Mutations in a nanobody directed at Bem1

The target is a domain of bud emergence protein 1 (Bem1), a scaffold for cell polarity in budding yeasts.

Target sequence: GPLGSLYAIVLYDFKAEKADELTTYVGENLFICAHHNCEWFIAKPIGRLGGPGLVPVGFVSIIDIATGYATGNDVIEDIKSVNLPTVQEWKSNIARYKASNISLGSVE

Starting nanobody: DVQLQESGGGLVQAGGSLRLSCAASGSTSRIYRVGWWRQAPGKEREFVARINTAGDTELADSVKGRFTISIDSAENTLALQMNRLKPEDTAVYYCFARGPTKYWGQGTQVTVSS

Backbone model:
Amino acid sequence: GPLGSLYAIVLYDFKAEKADELTTYVGENLFICAHHNCEWFIAKPIGRLGGPGLVPVGFVSIIDIATGYATGNDVIEDIKSVNLPTVQEWKSNIARYKASNISLGSVE
Amino acid sequence: DVQLQESGGGLVQAGGSLRLSCAASGSTSRIYRVGWWRQAPGKEREFVARINTAGDTELADSVKGRFTISIDSAENTLALQMNRLKPEDTAVYYCFARGPTKYWGQGTQVTVSS
Repeated sequence: GPLGSLYAIVLYDFKAEKADELTTYVGENLFICAHHNCEWFIAKPIGRLGGPGLVPVGFVSIIDIATGYATGNDVIEDIKSVNLPTVQEWKSNIARYKASNISLGSVE
Repeated sequence: DVQLQESGGGLVQAGGSLRLSCAASGSTSRIYRVGWWRQAPGKEREFVARINTAGDTELADSVKGRFTISIDSAENTLALQMNRLKPEDTAVYYCFARGPTKYWGQGTQVTVSS
């Protein structure tokens, strides 16, 4: 299937306390790119500039885009359902993408 | 609601060690960061150490190299290992938890004699 990602809505305001965290507000929609130990998500806001940054998993509800309702699943189930990468895997994929694009200028 | 209970405080000689523990009960599923603050007589409460649920730690400069913070996920407890204690470490130590709101324990006294 496609690269793992999730869609979420923010349940509680979260104010970033570190540079790698993303401040988010109740009712915002987020695109979820990765997880850290199933405890934090790397997220990007939808509809505004910002991120990517860390948000606690307990501060969001994962949305089934087909129904528009919360999945109602345990966070581990949602992570597994789309094969959401770890932060390390996500960063590694970005690094490989950049390296492959650099080779486009090579003489064959 | 979240309730925090500290243990492990007491009297220790300078150079000694203590291990503080904090047990959390109640609605803990949304706690994302926990830590320790301390307050000496006549002073404002000051930061000691914190750890998020992903394991990232931060310690105050005055305790780096001497104190270690950890979470025991099997026992659902927060610990502070305090080594090479100094009289300046004498204070009431408070467990702190951060979720949608902030939660504080009642505190445990640590007294370091010279």

The target's site combines an aromatic surface (Tyr12, Phe14, Trp40, Pro56, Phe59), a charged loop (Glu17, Lys18, Asp20, Glu21) and a strand bearing His36. Numbering is sequential along each chain, not by an antibody scheme. All structures and effects on binding described here are computed rather than measured. Each round mutates the template, meaning the best binder so far.

Round 1. Y32M+A54Y changes binder Tyr32, which rests against target Phe14, Trp40, Pro56 and Phe59, and binder Ala54, which contacts target His36, Asn37 and Trp40. Adding the pair should make binding much weaker. No reliable pose emerges. Methionine may fill the aromatic surface poorly, though either mutation could be responsible.

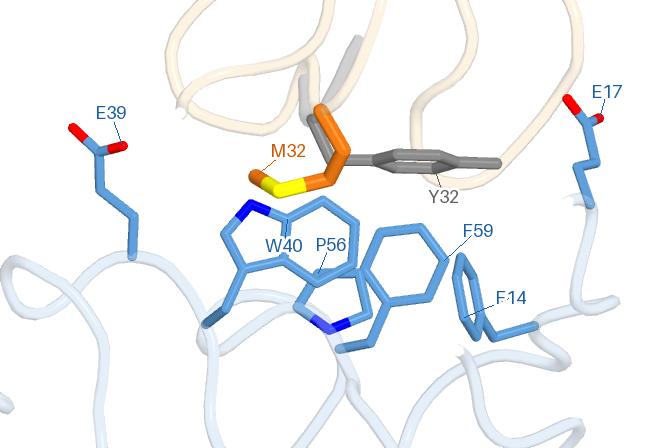
Y32M near target Phe14, Trp40, Pro56 and Phe59, with the old side chain gray, the new one orange and target residues blue. Here and below, any dashes link polar atoms that lie close in one sampled model; the text goes by what most predictions agree on, which may be fewer bonds.

Round 2. Y32I+R33Y replaces the same tyrosine and binder Arg33, which forms salt bridges with target Glu17 and Glu21. Predicted affinity falls sharply relative to the template. The binder cannot be placed with confidence, plausibly because ring packing and charge pairing are removed together.

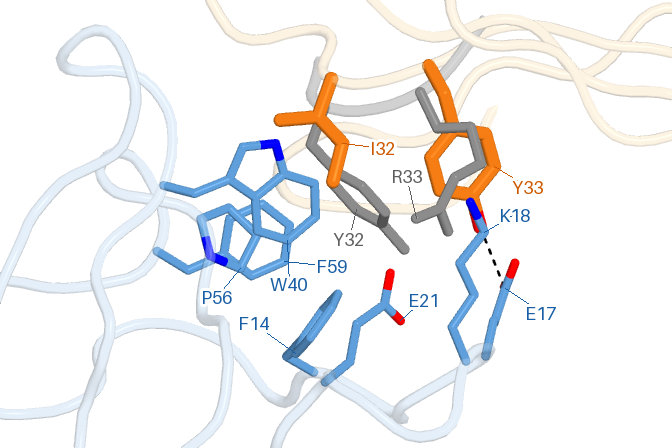
Y32I+R33Y near target Phe14, Glu17, Glu21 and Trp40.

Round 3. Y32F+A54Y removes the hydroxyl from binder Tyr32 and enlarges Ala54, beside target His36. The complex is expected to form far less readily. Phe32 keeps its packing, while Tyr54 hydrogen-bonds to target Glu21 and contacts His36, Trp40 and Leu54. Binder Asp56 and Glu58 gain salt bridges to target Lys18, but binder Arg50 also nears that lysine, and the Arg30 hydrogen bond to target Tyr12 and Asn52 packing on target Trp40 disappear. A shifted fit may outweigh the gains.

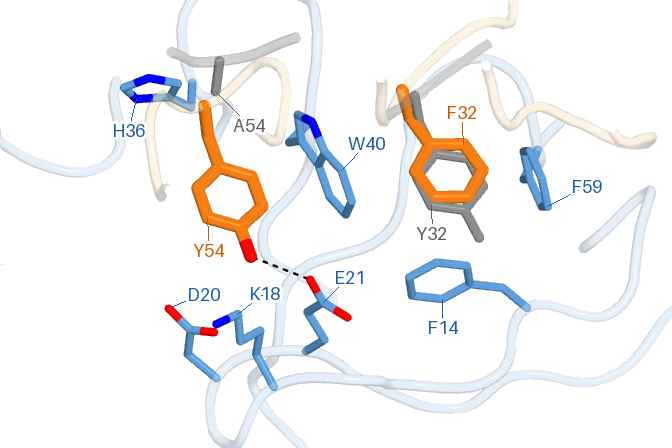
Y32F+A54Y near target Phe14, Glu21, His36 and Trp40.

Round 4. N52G+G99L alters binder Asn52, which lies against target Trp40, and Gly99, which grazes target Phe59. Together, they appear to strongly disfavor binding in the model. No dependable complex results; lost packing or crowding by leucine could explain this.

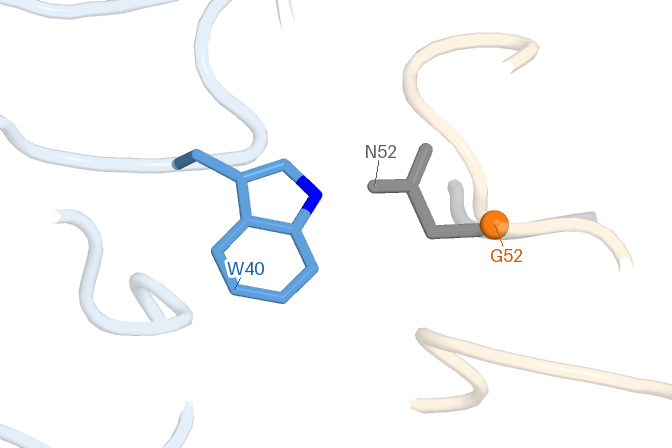
N52G beside target Trp40.

Round 5. R30Q+R33L removes binder Arg30, which packs against and hydrogen-bonds to target Tyr12 and Gly58, along with the Arg33 salt bridges. These mutations should make binding far weaker. The pose is uncertain, possibly because leucine cannot pair with the target's glutamates.

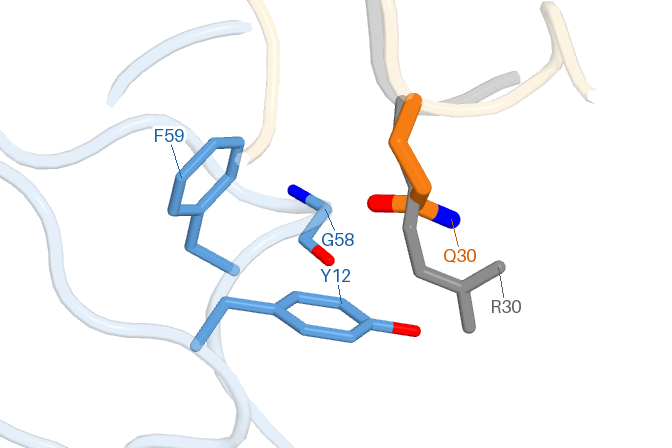
R30Q near target Tyr12, Gly58 and Phe59.

Round 6. T53I replaces binder Thr53, which touches target Glu39 and hydrogen-bonds to Trp40. Computed affinity drops steeply. Ile53 contacts both residues but loses the hydrogen bond, suggesting that extra hydrophobic packing cannot replace the threonine hydroxyl.

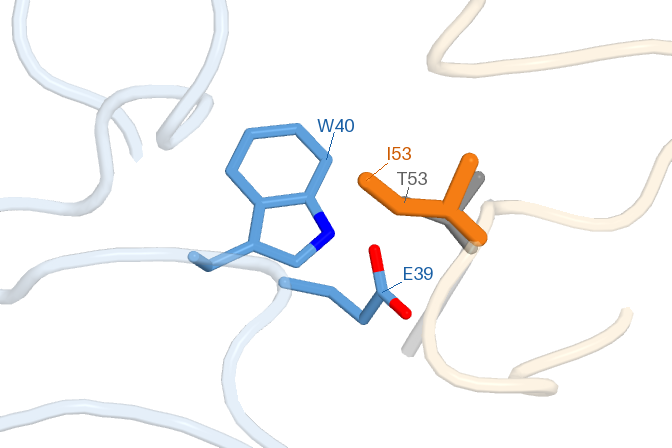
T53I beside target Glu39 and Trp40.

Round 7. R33K+P100R shortens the binder's partner for target Glu17 and Glu21 and replaces Pro100, which sits against target Tyr12 and Phe59. The complex is predicted to form much less readily, and no convincing pose is found. Lysine may not reproduce arginine's geometry, or the loop may need proline's rigid ring.

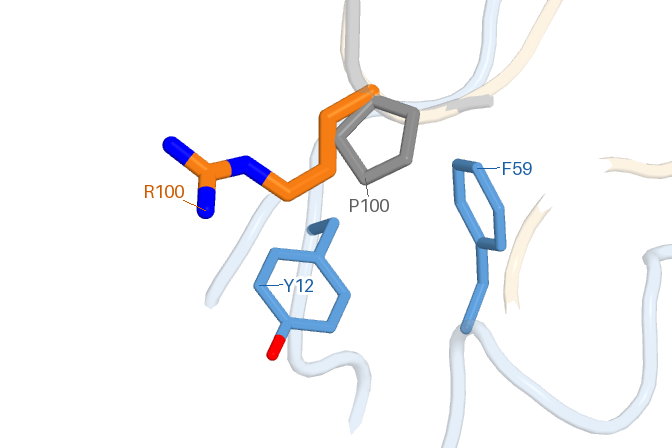
P100R near target Tyr12 and Phe59.

Round 8. N52D+G99A puts a negative charge on the binder beside target Trp40 and adds a methyl group near target Phe59. The combination appears highly unfavorable for predicted binding. With no trustworthy pose, the two effects cannot be separated.

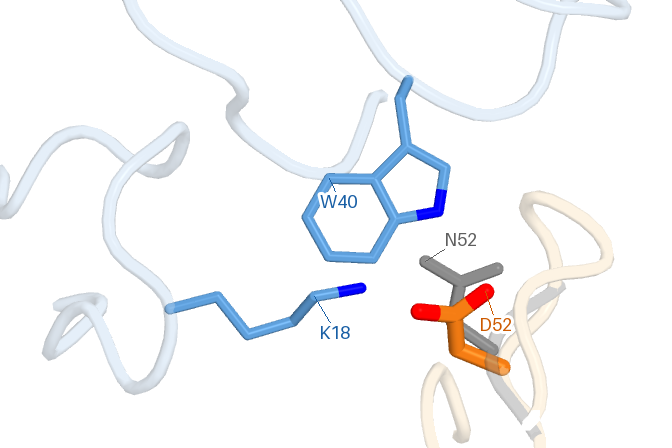
N52D near target Lys18 and Trp40.

Round 9. R33G deletes the binder side chain that bridges target Glu17 and Glu21. This should make binding much weaker. The single mutation leaves no well-defined pose, implying that Arg33 anchors the binder to the charged loop.

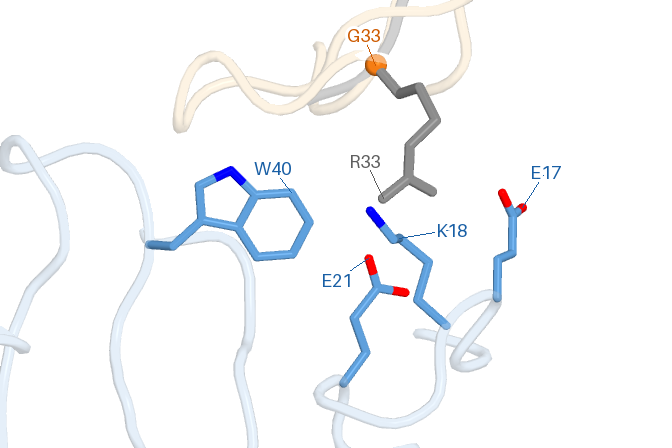
R33G, overlaid on the earlier pose, near target Glu17 and Glu21.

Round 10. G99A alone changes the binder glycine that skims target Phe59. Modelled affinity decreases greatly. Ala99 makes no lasting contact. Binder Asp56 gains a hydrogen bond to target His36, but binder Arg30 leaves target Gly58 and binder Pro100 leaves target Tyr12. Glycine probably permits a loop shape that seats these residues, and its loss could account for rounds 4 and 8.

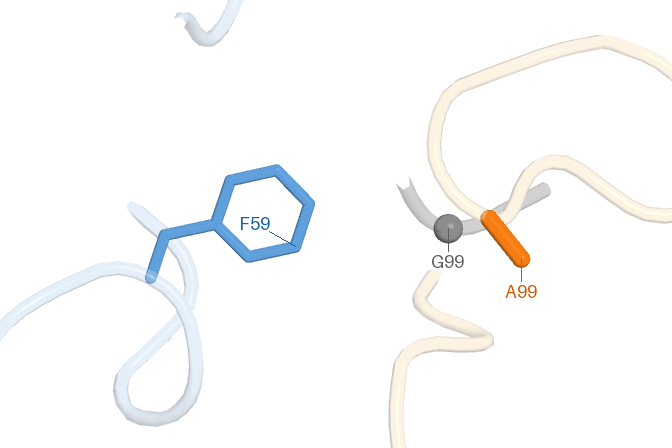
G99A beside target Phe59.

Round 11. Y32D substitutes a carboxylate for the binder ring lying on target Phe14, Trp40, Pro56 and Phe59. The complex should form far less readily. Its arrangement is unresolved, consistent with the cost of losing ring packing and burying a charge among hydrophobic residues.

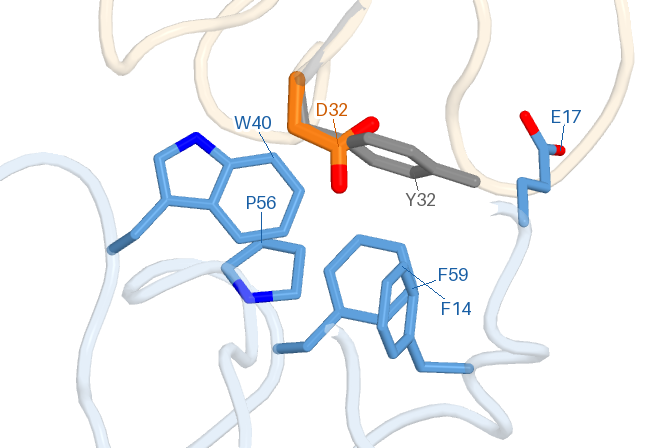
Y32D, overlaid on the earlier pose, near target Phe14, Trp40, Pro56 and Phe59.

Round 12. R30K+T53Y changes the binder residues that hydrogen-bond to target Tyr12, Gly58 and Trp40. As a pair, they are predicted to strongly disfavor binding. Lys30 retains only packing on target Tyr12, and Tyr53 only packing on target Glu39. Round 6 suggests that losing Thr53 could be enough.

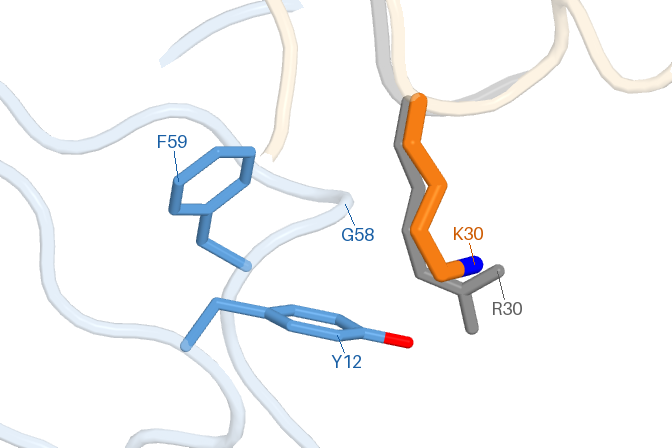
R30K near target Tyr12, Gly58 and Phe59.

Round 13. N52D+A54G charges binder position 52, beside target Trp40, and trims Ala54, which packs against target His36 and Trp40. Adding the pair should make binding tighter, and it becomes the template. Asp52 still touches target Trp40 and gains a salt bridge to Lys18, though it lies near Glu21. Gly54 keeps only a backbone hydrogen bond to target Asn37. Binder Arg50 loses target Glu17 and, like Arg33, approaches target Lys18. The new salt bridge may outweigh these costs, but neither mutation is tested alone.

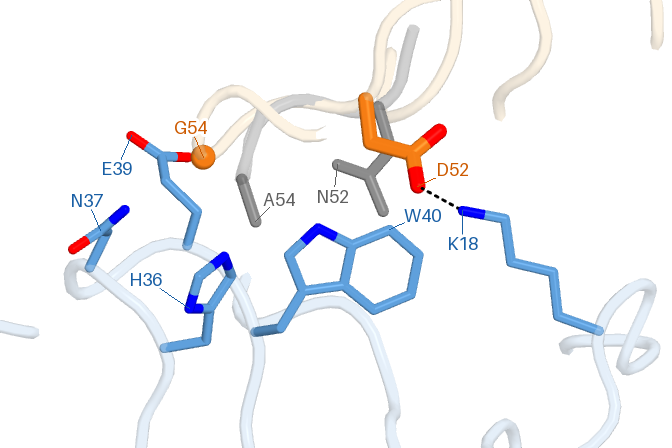
N52D+A54G near target Lys18, His36, Asn37 and Trp40.

Round 14. G54N+G99W enlarges the binder glycines next to target Asn37 and Phe59. Predicted affinity falls far below the template's. No credible pose remains. Since even alanine is costly at position 99, tryptophan is the likelier cause.

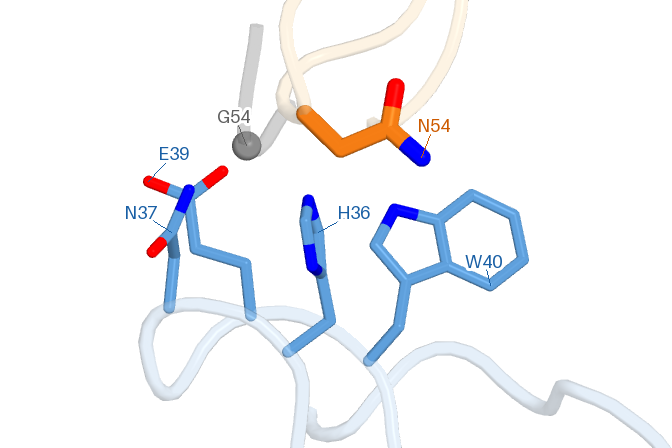
G54N near target His36, Asn37 and Trp40.

Round 15. R30L+E58D replaces binder Arg30, hydrogen-bonded to target Tyr12 and the Gly58 backbone, and shortens binder Glu58, which has no persistent contact. The complex is expected to form more readily, and both mutations enter the template. Leu30 packs against target Tyr12 and Gly58, while binder Asp58 makes no regular contact. Hydrophobic packing may serve this edge as well as hydrogen bonds do, although the mutations' contributions are not separated.

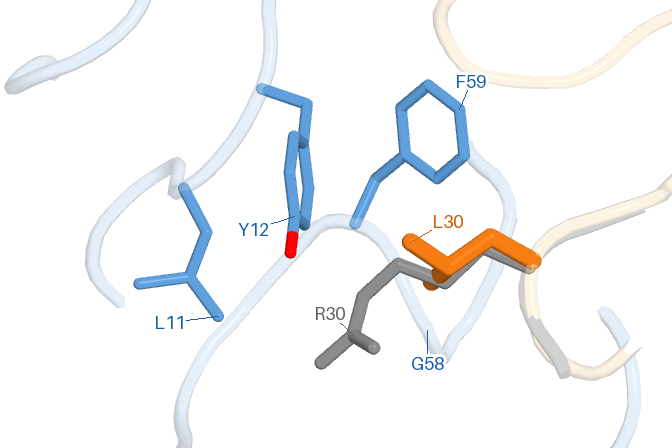
R30L near target Tyr12, Gly58 and Phe59.

Round 16. Y32V+D52N removes the binder's ring from the aromatic surface and its Asp52 charge from beside target Lys18. Jointly, they appear to weaken modelled binding greatly. Val32 reaches target Trp40 and Pro56 but not Phe14 or Phe59, and Asn52 loses the salt bridge. A new hydrogen bond from binder Arg98 to the target Lys15 backbone seemingly cannot compensate.

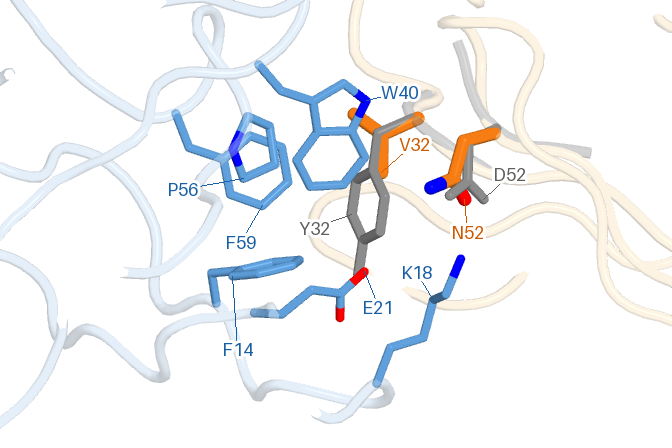
Y32V+D52N near target Phe14, Lys18, Trp40 and Phe59.

Round 17. R50E reverses the charge of binder Arg50, which lies against the similarly charged target Lys18. This should make binding little different, and the template is unchanged. Glu50 forms a salt bridge with that lysine while binder Asp52 loses its own, so one pairing probably just replaces another.

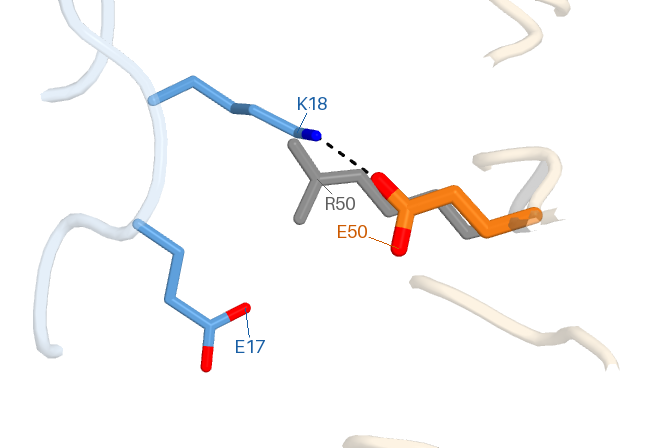
R50E near target Glu17 and Lys18.

Round 18. G54K adds a long, positive side chain to binder Gly54, whose backbone hydrogen-bonds to target Asn37. Predicted affinity increases relative to the template, and the mutation is kept. Lys54 forms a salt bridge with target Glu21, packs along His36, Trp40 and Leu54, and makes a backbone hydrogen bond to His36. Binder Arg50 regains target Glu17, and binder Asp56 pairs with target Lys18 despite nearing Asp20, while binder Asp52 leaves target Trp40. Lysine probably suits this position because its hydrocarbon stem covers the surface while its tip reaches an acid.

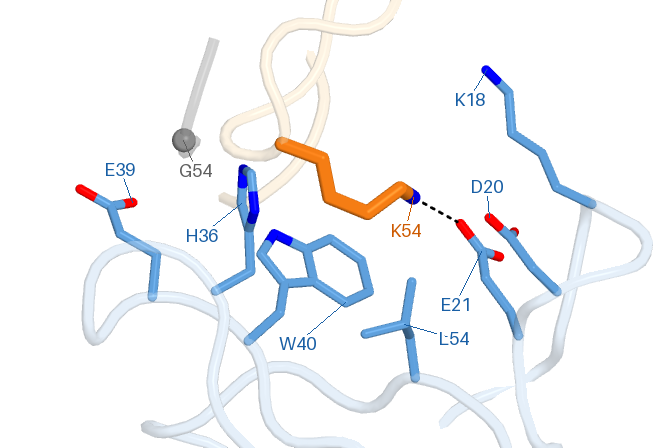
G54K near target Glu21, His36, Trp40 and Leu54.

The best design carries R30L+N52D+A54K+E58D. Its interface is confidently modelled, and it is predicted to bind far better than the starting nanobody.

Final nanobody: DVQLQESGGGLVQAGGSLRLSCAASGSTSLIYRVGWWRQAPGKEREFVARIDTKGDTDLADSVKGRFTISIDSAENTLALQMNRLKPEDTAVYYCFARGPTKYWGQGTQVTVSS

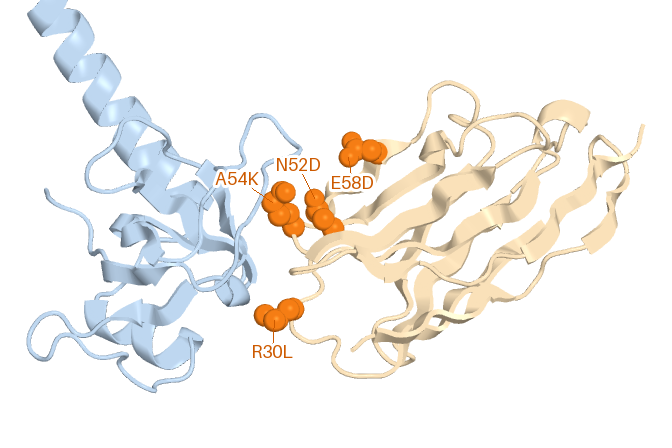
The final complex, with the target pale blue, the binder pale orange and side chains that differ from the start as orange spheres.

On the target's aromatic surface, the predictions favor a binder with Tyr32 across Phe14, Trp40, Pro56 and Phe59, flanked by the nonpolar Leu30 and Pro100. Binder Thr53 supplies a hydrogen bond to target Trp40, and binder Gly99 appears to preserve the loop's fit. At the charged loop, they favor complementary charges: binder Arg33 facing target Glu17 and Glu21, binder Lys54 reaching target Glu21, and binder Asp52, Asp56 and Asp58 around target Lys18. Binder position 50 tolerates either arginine or glutamate. The predictions argue against small or charged residues at binder position 32, losing Arg33, replacing Thr53 with a larger hydrophobic residue, and adding any side chain at position 99.